The target is a STAS/SEC14 domain-containing protein from Sandaracinus sp.: MELLESDERLSFGSAAGALITIAHGREMPSTFLLARQHIDRLYRAQAAPVGVLFVVAHEQGPPDNYKRDVQALLDDTREKLGPVSVAILSRGFVAAVYRSVGTVVLSMTGKRNSVSLHGSVADAADWLVERLPRPATRQTLEDAVAELELAHATQDAPRLR
The binder is a 78-residue minibinder, and its starting sequence is: SSNYPAPKTLDEFFAAVSAELKENGIDISPEEARAILEARGSTSPAALFSALMDRLDPEQIPVMIDVIHRYERARAAQ

Predicted structure:
Amino acid sequence: MELLESDERLSFGSAAGALITIAHGREMPSTFLLARQHIDRLYRAQAAPVGVLFVVAHEQGPPDNYKRDVQALLDDTREKLGPVSVAILSRGFVAAVYRSVGTVVLSMTGKRNSVSLHGSVADAADWLVERLPRPATRQTLEDAVAELELAHATQDAPRLR
Amino acid sequence: SSNYPAPKTLDEFFAAVSAELKENGIDISPEEARAILEARGSTSPAALFSALMDRLDPEQIPVMIDVIHRYERARAAQ
Repeated sequence: MELLESDERLSFGSAAGALITIAHGREMPSTFLLARQHIDRLYRAQAAPVGVLFVVAHEQGPPDNYKRDVQALLDDTREKLGPVSVAILSRGFVAAVYRSVGTVVLSMTGKRNSVSLHGSVADAADWLVERLPRPATRQTLEDAVAELELAHATQDAPRLR
Repeated sequence: SSNYPAPKTLDEFFAAVSAELKENGIDISPEEARAILEARGSTSPAALFSALMDRLDPEQIPVMIDVIHRYERARAAQ
């Protein structure tokens, strides 16, 4: 796993030809701008569509313009974007709202972008590994997510010193 | 941290995690830490951190990060 960027709300890494993203807080317009920039850079570097593993690791629910911002990202990255796997780690009503918005967005993007929604990182990774341009295992992607979580926590751990 | 030796094996890592997290917040045994990693099919210290992070008090997070870093440095020195 290569660390790309991490702050209080977001972490980005790369592994096996995929962008690994963790939303630690509610997504903002900057989330989608940064995701586009990293997809563009990875696409240029690997000359192949960029897979995405997007982990929603908060309980705050989607932002007001989430549907519109996701649609714009998918449209803006269409040729560069490979399969997209989303792990929704929230539960109950929040998870249902994310799934409902995700289903509507999927129906609007056509068949060229494979997108799948899952209730765990394990399931999201399983779906994605079979669709990546480079060999990977579920454990490779799960460990990449864990490494990114550790890197994020290391930056947000003011009590270490 | 200051008084604990760097763990060099995975068993020593589980023991260090258990001993160093006991002062505040959750209490985890070495056997529980092992079981968590075995259930995930991983030997990665980051995977243990990921599995525990929602259960850790804020004061425990830097302690666990320090144990992981000491372990990873000791492994790299082999």

The binder sits on a helical stretch of the target running from Q139 to T154, with the loop around A157 at its edge. This surface mixes small and greasy residues (A146, L150, A153) with acidic ones (D143, E147, E149). In the starting model, the binder's loop residues G41 and S42 hydrogen-bond to target Q139 (through G41's backbone) and D143. Helix 3 supplies A46, F49, S50 and M53, and helix 4 supplies P62, I65 and I68. S50 packs against A146 and hydrogen-bonds to E149.

All structures and binding effects here are computed, and however plausible they look, nothing has been measured. Each mutant is built on the parent, the best design so far.

## Mutant 1: A46S/F49A/E59P

Probably, A46S/F49A/E59P leaves the binder binding the target much less tightly, so the parent stays. In the parent, A46 nestles against target A146, E147 and L150, F49 covers L150 and A153, and E59 on helix 4 has no steady contact. The mutant has no reliably predicted pose. Shrinking F49 to alanine removes a large greasy surface, which may contribute, but the three substitutions can't be separated.

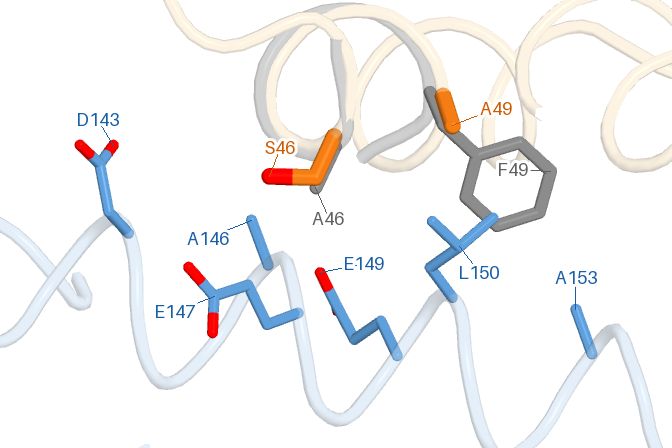
A46S and F49A in orange over the parent's gray side chains, laid onto the parent's pose, with target D143, A146, E147, E149, L150 and A153 in blue. The close-ups each come from a single predicted structure, whose polar contacts are dashed; the text goes by what most predictions agree on, which may be fewer bonds.

## Mutant 2: A46I/S50L/I68Q

A46I/S50L/I68Q makes predicted binding far weaker, and the parent is kept. A46 and S50 both touch target A146 from helix 3, S50 also hydrogen-bonds to E149, and I68 on helix 4 rests on L150. None of these contacts can be placed with confidence in the mutant. Leucine can't replace serine's hydrogen bond, a likely cost, though its share of the loss is unknown.

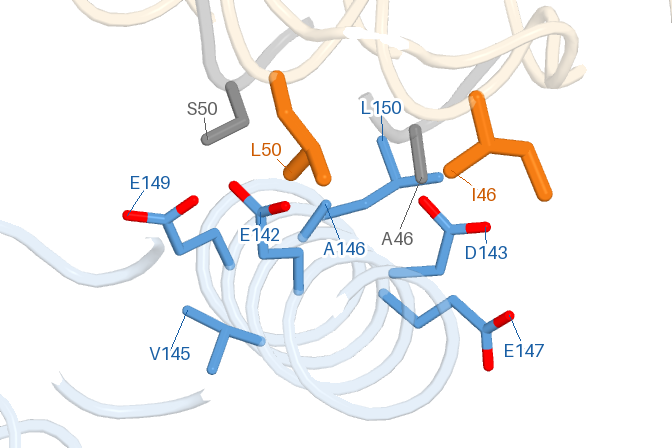
S50L and A46I laid onto the parent's pose, with target E142, D143, V145, A146, E147, E149 and L150.

## Mutant 3: A46G/E59K/I65T

In terms of binding the target, A46G/E59K/I65T presumably makes the binder far inferior to the running best, which carries on unchanged. A46 loses its methyl group facing A146, E147 and L150, and I65, which packs on target A153 from helix 4, becomes smaller and more polar. E59 had no steady contact to lose. The modelled complex becomes uncertain, perhaps partly because less greasy surface is on offer.

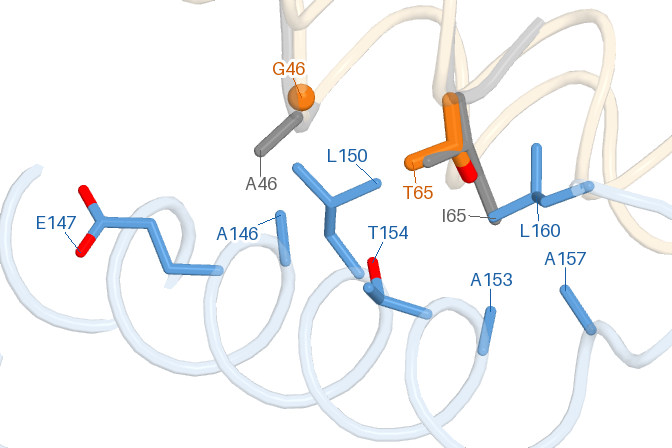
I65T and A46G laid onto the parent's pose, with target A146, E147, L150, A153, T154, A157 and L160.

## Mutant 4: P62Q

When P62Q is introduced, the complex with the target is predicted to be much weaker, and the parent stands. P62, on helix 4, packs on target L160 at the edge of the site. With glutamine there, no dependable pose emerges. A polar side chain probably suits L160 less well, yet one edge contact hardly explains so large a drop.

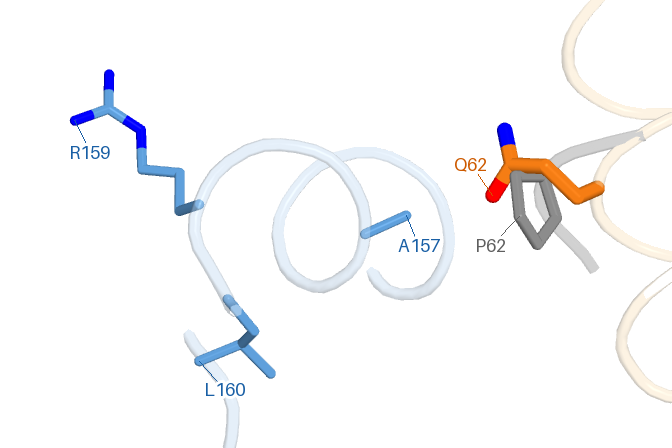
P62Q, with target A157, R159 and L160.

## Mutant 5: E59D/I65S/D66S

The way I see it, E59D/I65S/D66S is a large predicted loss for binding, so the parent remains. All three positions lie on helix 4: I65 packs on target A153, D66 only grazes L160, and E59 has no steady partner. The mutant's placement on the target can't be trusted. Serine offers A153 less greasy surface than isoleucine, a plausible but unisolated part of the loss.

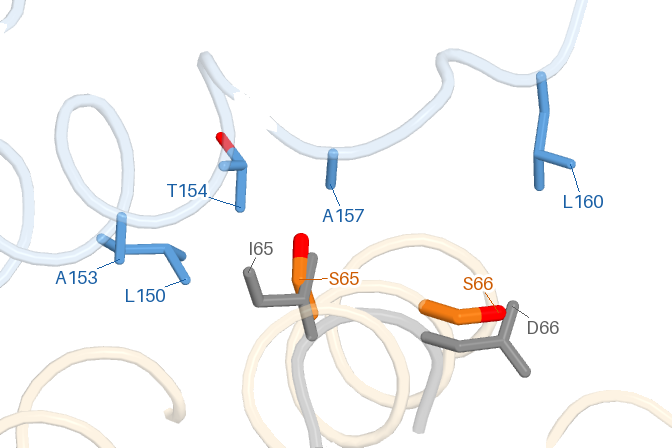
I65S and D66S, with target L150, A153, T154, A157 and L160.

## Mutant 6: A46M/S50R/I68Y

The A46M/S50R/I68Y change seems to hurt badly, by prediction, and isn't carried forward. A46 is replaced by a longer side chain where it meets A146, E147 and L150, S50 by a bulky cation beside A146 and E149, and I68 by an aromatic residue over L150. The model loses its confident arrangement. Crowding from three larger side chains is one possible reason, even with arginine's charge opposite to that of E149.

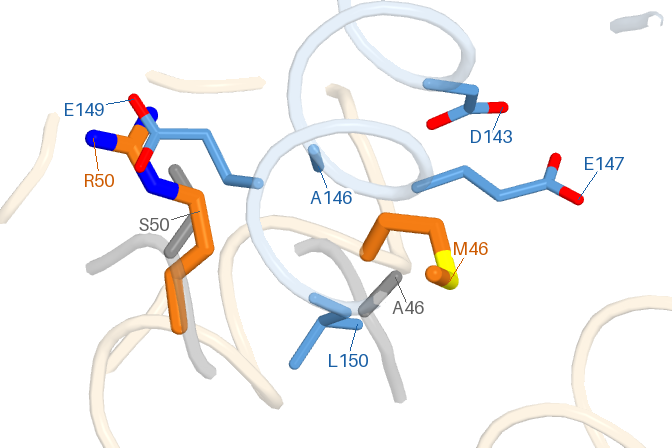
A46M and S50R, with target D143, A146, E147, E149 and L150.

## Mutant 7: R40L

Probably, R40L leaves the binder binding the target much less tightly, and the parent is retained. R40 sits on helix 2 and makes only a light contact with target E142. Leucine takes away a positive charge near that acid, which may matter, but the slight contact doesn't account for the loss of a credible pose.

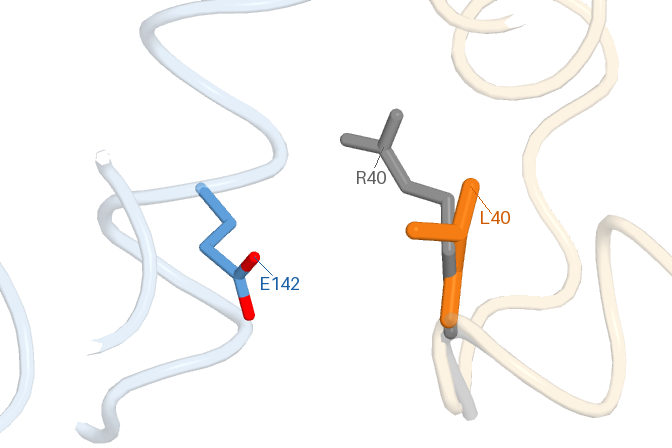
R40L laid onto the parent's pose, with target E142.

## Mutant 8: R40N

R40N makes predicted binding far weaker, leaving the parent in place. The same light touch on target E142 is at stake, and again the complex can't be modelled with confidence. Asparagine is polar but uncharged, so the loss of the positive charge is a possible common thread with R40L. The contact itself still looks too small to explain the scale of the effect.

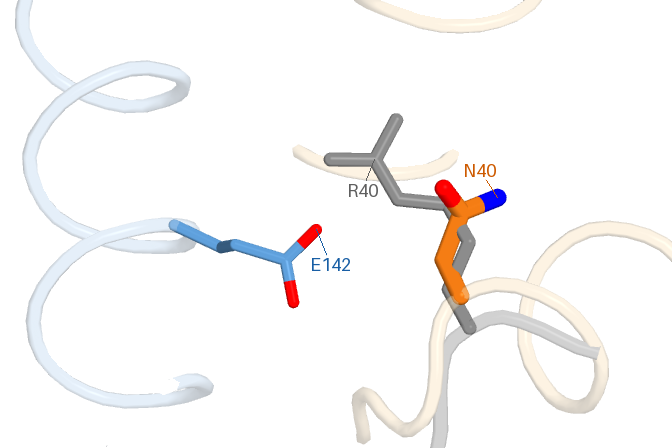
R40N laid onto the parent's pose, with target E142.

## Mutant 9: R40H/A46L/E59R

In terms of binding the target, R40H/A46L/E59R presumably makes the binder far inferior to the running best, and the parent continues. R40 lightly touches E142, A46 fits against A146, E147 and L150, and E59 has no steady contact. No firm pose survives. Leucine's extra size at position 46 may be hard to fit, but histidine at 40 changes at the same time.

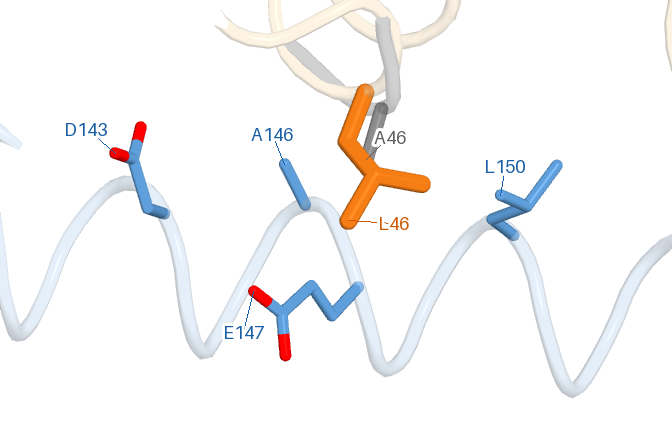
A46L laid onto the parent's pose, with target D143, A146, E147 and L150.

## Mutant 10: M53K/I61F/P62W

When M53K/I61F/P62W is introduced, the complex with the target is predicted to be much weaker, so the parent holds. M53 on helix 3 lies against target E149, while on helix 4 I61 brushes A153 and P62 packs on L160. The mutant has no settled interface. Two bulky aromatics side by side may crowd this edge, though the contacts can't say which substitution is responsible.

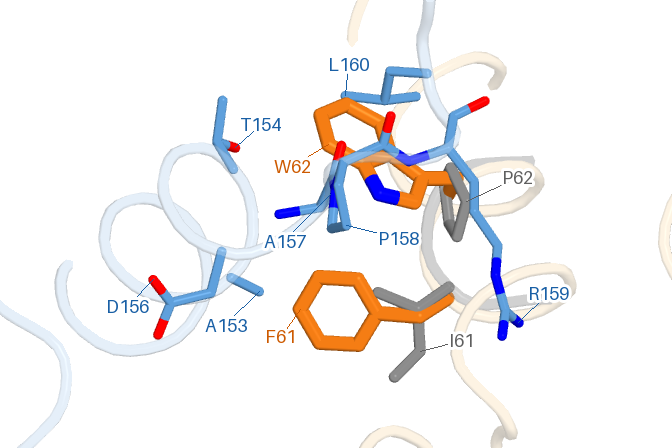
P62W and I61F laid onto the parent's pose, with target A153, T154, D156, A157, P158, R159 and L160.

## Mutant 11: S44R/F49L/S50L

The way I see it, S44R/F49L/S50L is a large predicted loss for binding, and the parent is unchanged. S44, in the loop, just reaches target D143; F49 covers L150 and A153; S50 packs on A146 and hydrogen-bonds to E149. These contacts are no longer confidently modelled. Leucine at 50 again gives up the hydrogen bond, and leucine at 49 gives up an aromatic ring, so either may contribute.

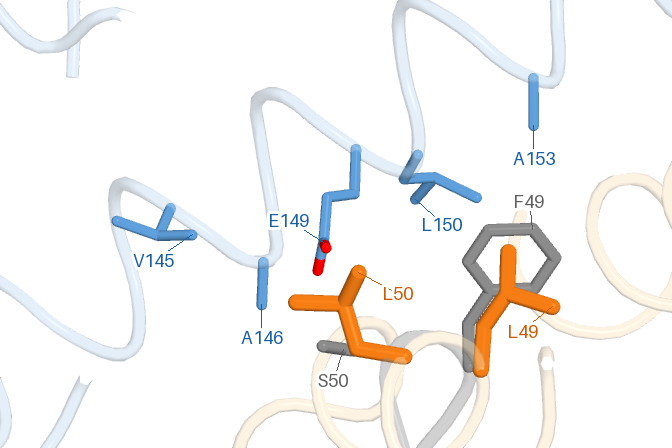
S50L and F49L laid onto the parent's pose, with target V145, A146, E149, L150 and A153.

## Mutant 12: S50D/P58A/P62F

The S50D/P58A/P62F change seems to hurt badly, by prediction, and the parent stays. S50 meets A146 and E149, P62 meets L160, and P58, also on helix 4, has no steady contact. The mutant yields no convincing pose. Aspartate puts a negative charge close to E149, where repulsion is likely, but the two proline replacements could matter as well.

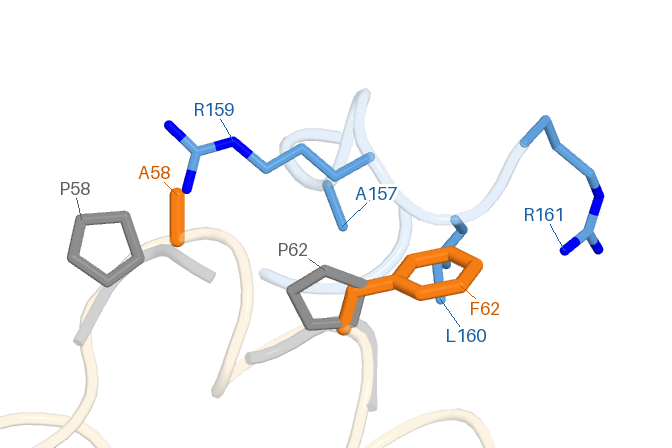
P62F and P58A laid onto the parent's pose, with target A157, R159, L160 and R161.

## Mutant 13: P62N

Probably, P62N leaves the binder binding the target much less tightly, and the parent is kept. Here P62 is changed alone, and its packing on target L160 gives way to an interface the model can't place. Asparagine is polar, like glutamine, and likely a poorer neighbour for L160. As before, that edge contact seems too modest to be the whole story.

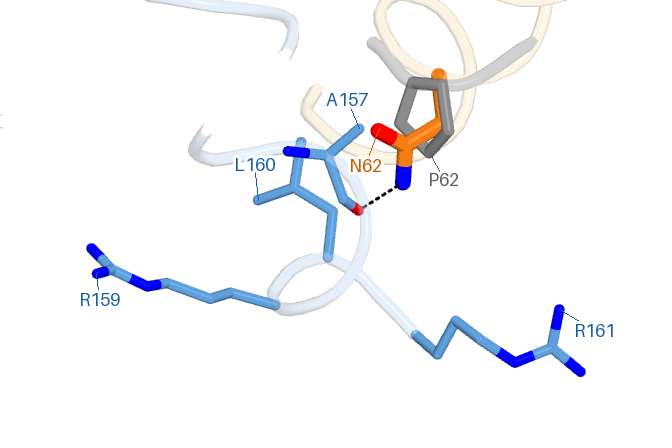
P62N, with target A157, R159, L160 and R161.

## Mutant 14: M53K

M53K makes predicted binding stronger, and this mutant becomes the new parent. M53 packs on target E149 from helix 3, while K53 touches it only lightly. The gain therefore doesn't come from more contact. Placing a positive charge near an acidic residue is the likelier reason, although no salt bridge is seen.

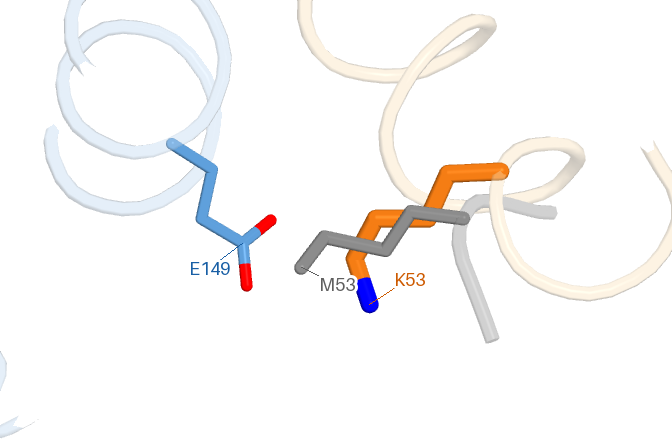
M53K, with target E149.

## Mutant 15: G41I/S50L/I65Q

In terms of binding the target, G41I/S50L/I65Q presumably makes the binder far inferior to the running best, so the K53 parent stays. In this parent, loop residue G41 lightly touches Q139, S50 packs on A146 and hydrogen-bonds to E149, and I65 packs on A153 and T154. The mutant can't be confidently docked. Glutamine is a more polar partner for A153 than isoleucine, one plausible cost among three changes.

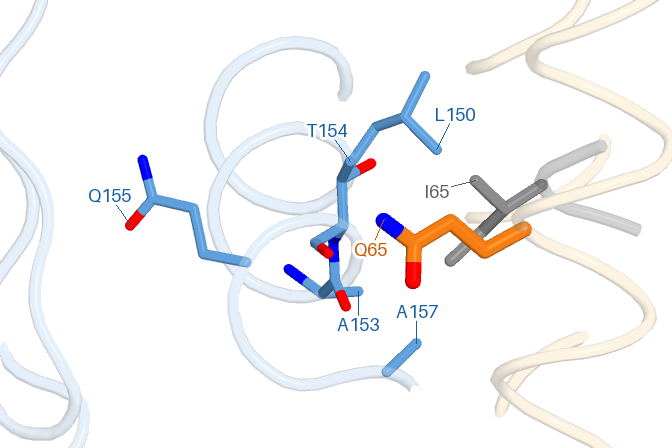
I65Q laid onto the parent's pose, with target L150, A153, T154, Q155 and A157.

## Mutant 16: S44K/E59R/H69Q

When S44K/E59R/H69Q is introduced, the complex with the target is predicted to be tighter, and the mutant becomes the parent. S44 barely met D143 and E147; K44 packs on D143 and forms a salt bridge with E147, a likely source of the gain. R59 still has no steady contact, and Q69 touches T154 more lightly than H69 did. The unchanged D66 now packs on L160. The three substitutions aren't tested apart.

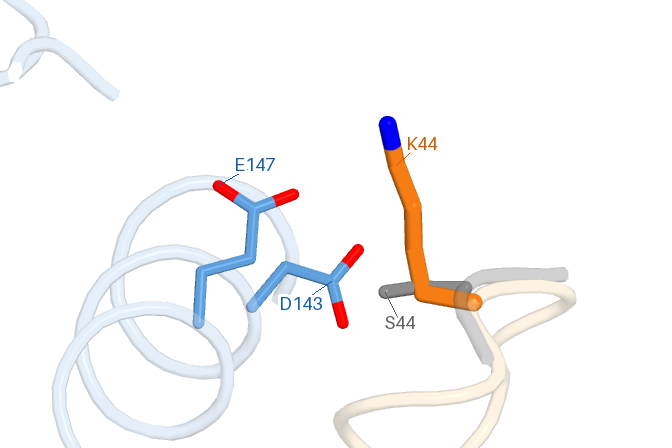
S44K, with target D143 and E147.

## Mutant 17: L10E/P62Q/E72R

The way I see it, L10E/P62Q/E72R is a predicted gain for binding, and it is carried forward. On helix 4, E72 had no steady contact, but R72 forms a salt bridge with target E147, the likeliest help. There are costs: K44 gives up its own bridge to E147, D66 leaves L160, and Q62 trades packing on P158 and L160 for a light touch on A157. K53 now packs on E149. E10, on helix 1, stays clear of the target.

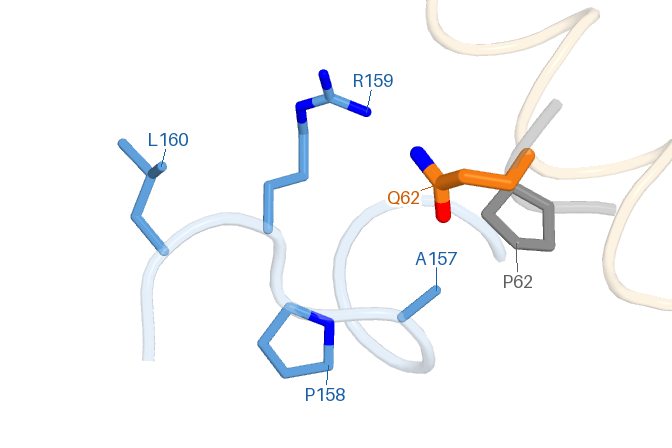
P62Q, with target A157, P158, R159 and L160.

This last mutant is the best design overall, predicted to bind far better than the start: SSNYPAPKTEDEFFAAVSAELKENGIDISPEEARAILEARGSTKPAALFSALKDRLDPRQIQVMIDVIQRYRRARAAQ

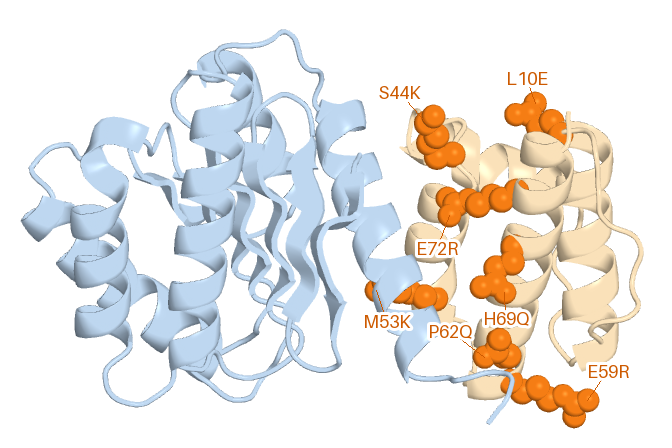
The whole final complex, with the target in pale blue, the binder in pale orange, and the side chains that differ from the start as orange spheres.

## What this target wants from a binder

The predictions favor a greasy core with positive charge around it. In the core, F49, I65 and I68 cover target L150, A153 and T154, and A46 fits against A146, E147 and L150. Smaller or more polar replacements at 49 and 65 all fail, as do glutamine and tyrosine at 68 and both smaller and larger residues at 46. Every one of those changes came with others, so keeping the originals is the cautious choice, not a proven need.

Position 50 appears to want a small polar residue that can pack on A146 and hydrogen-bond to E149. Leucine, arginine and aspartate all fail there, again only in company. In the loop, G41 and S42 hold Q139 and D143 by hydrogen bonds; isoleucine at 41 appears only in a failed triple, and S42 is never varied.

Around this core, the acidic D143, E147 and E149 seem to favor basic side chains. K53 has the clearest support, since it helps alone, though it can't rescue a mutant that also carries I61F and P62W. K44 and R72 each arrive in a successful group and each can pair with E147, but R72 replaces K44 in that role instead of adding to it. R40 looks worth keeping: leucine and asparagine each fail alone, for reasons its light contact with E142 doesn't fully explain.

Position 62 depends on its surroundings. Glutamine fails alone in the starting design, yet is accepted later alongside L10E and E72R, so proline isn't strictly required. What the predictions advise against is trimming or polarizing the greasy core, adding negative charge near E149, and assuming that a substitution will behave the same way in every background.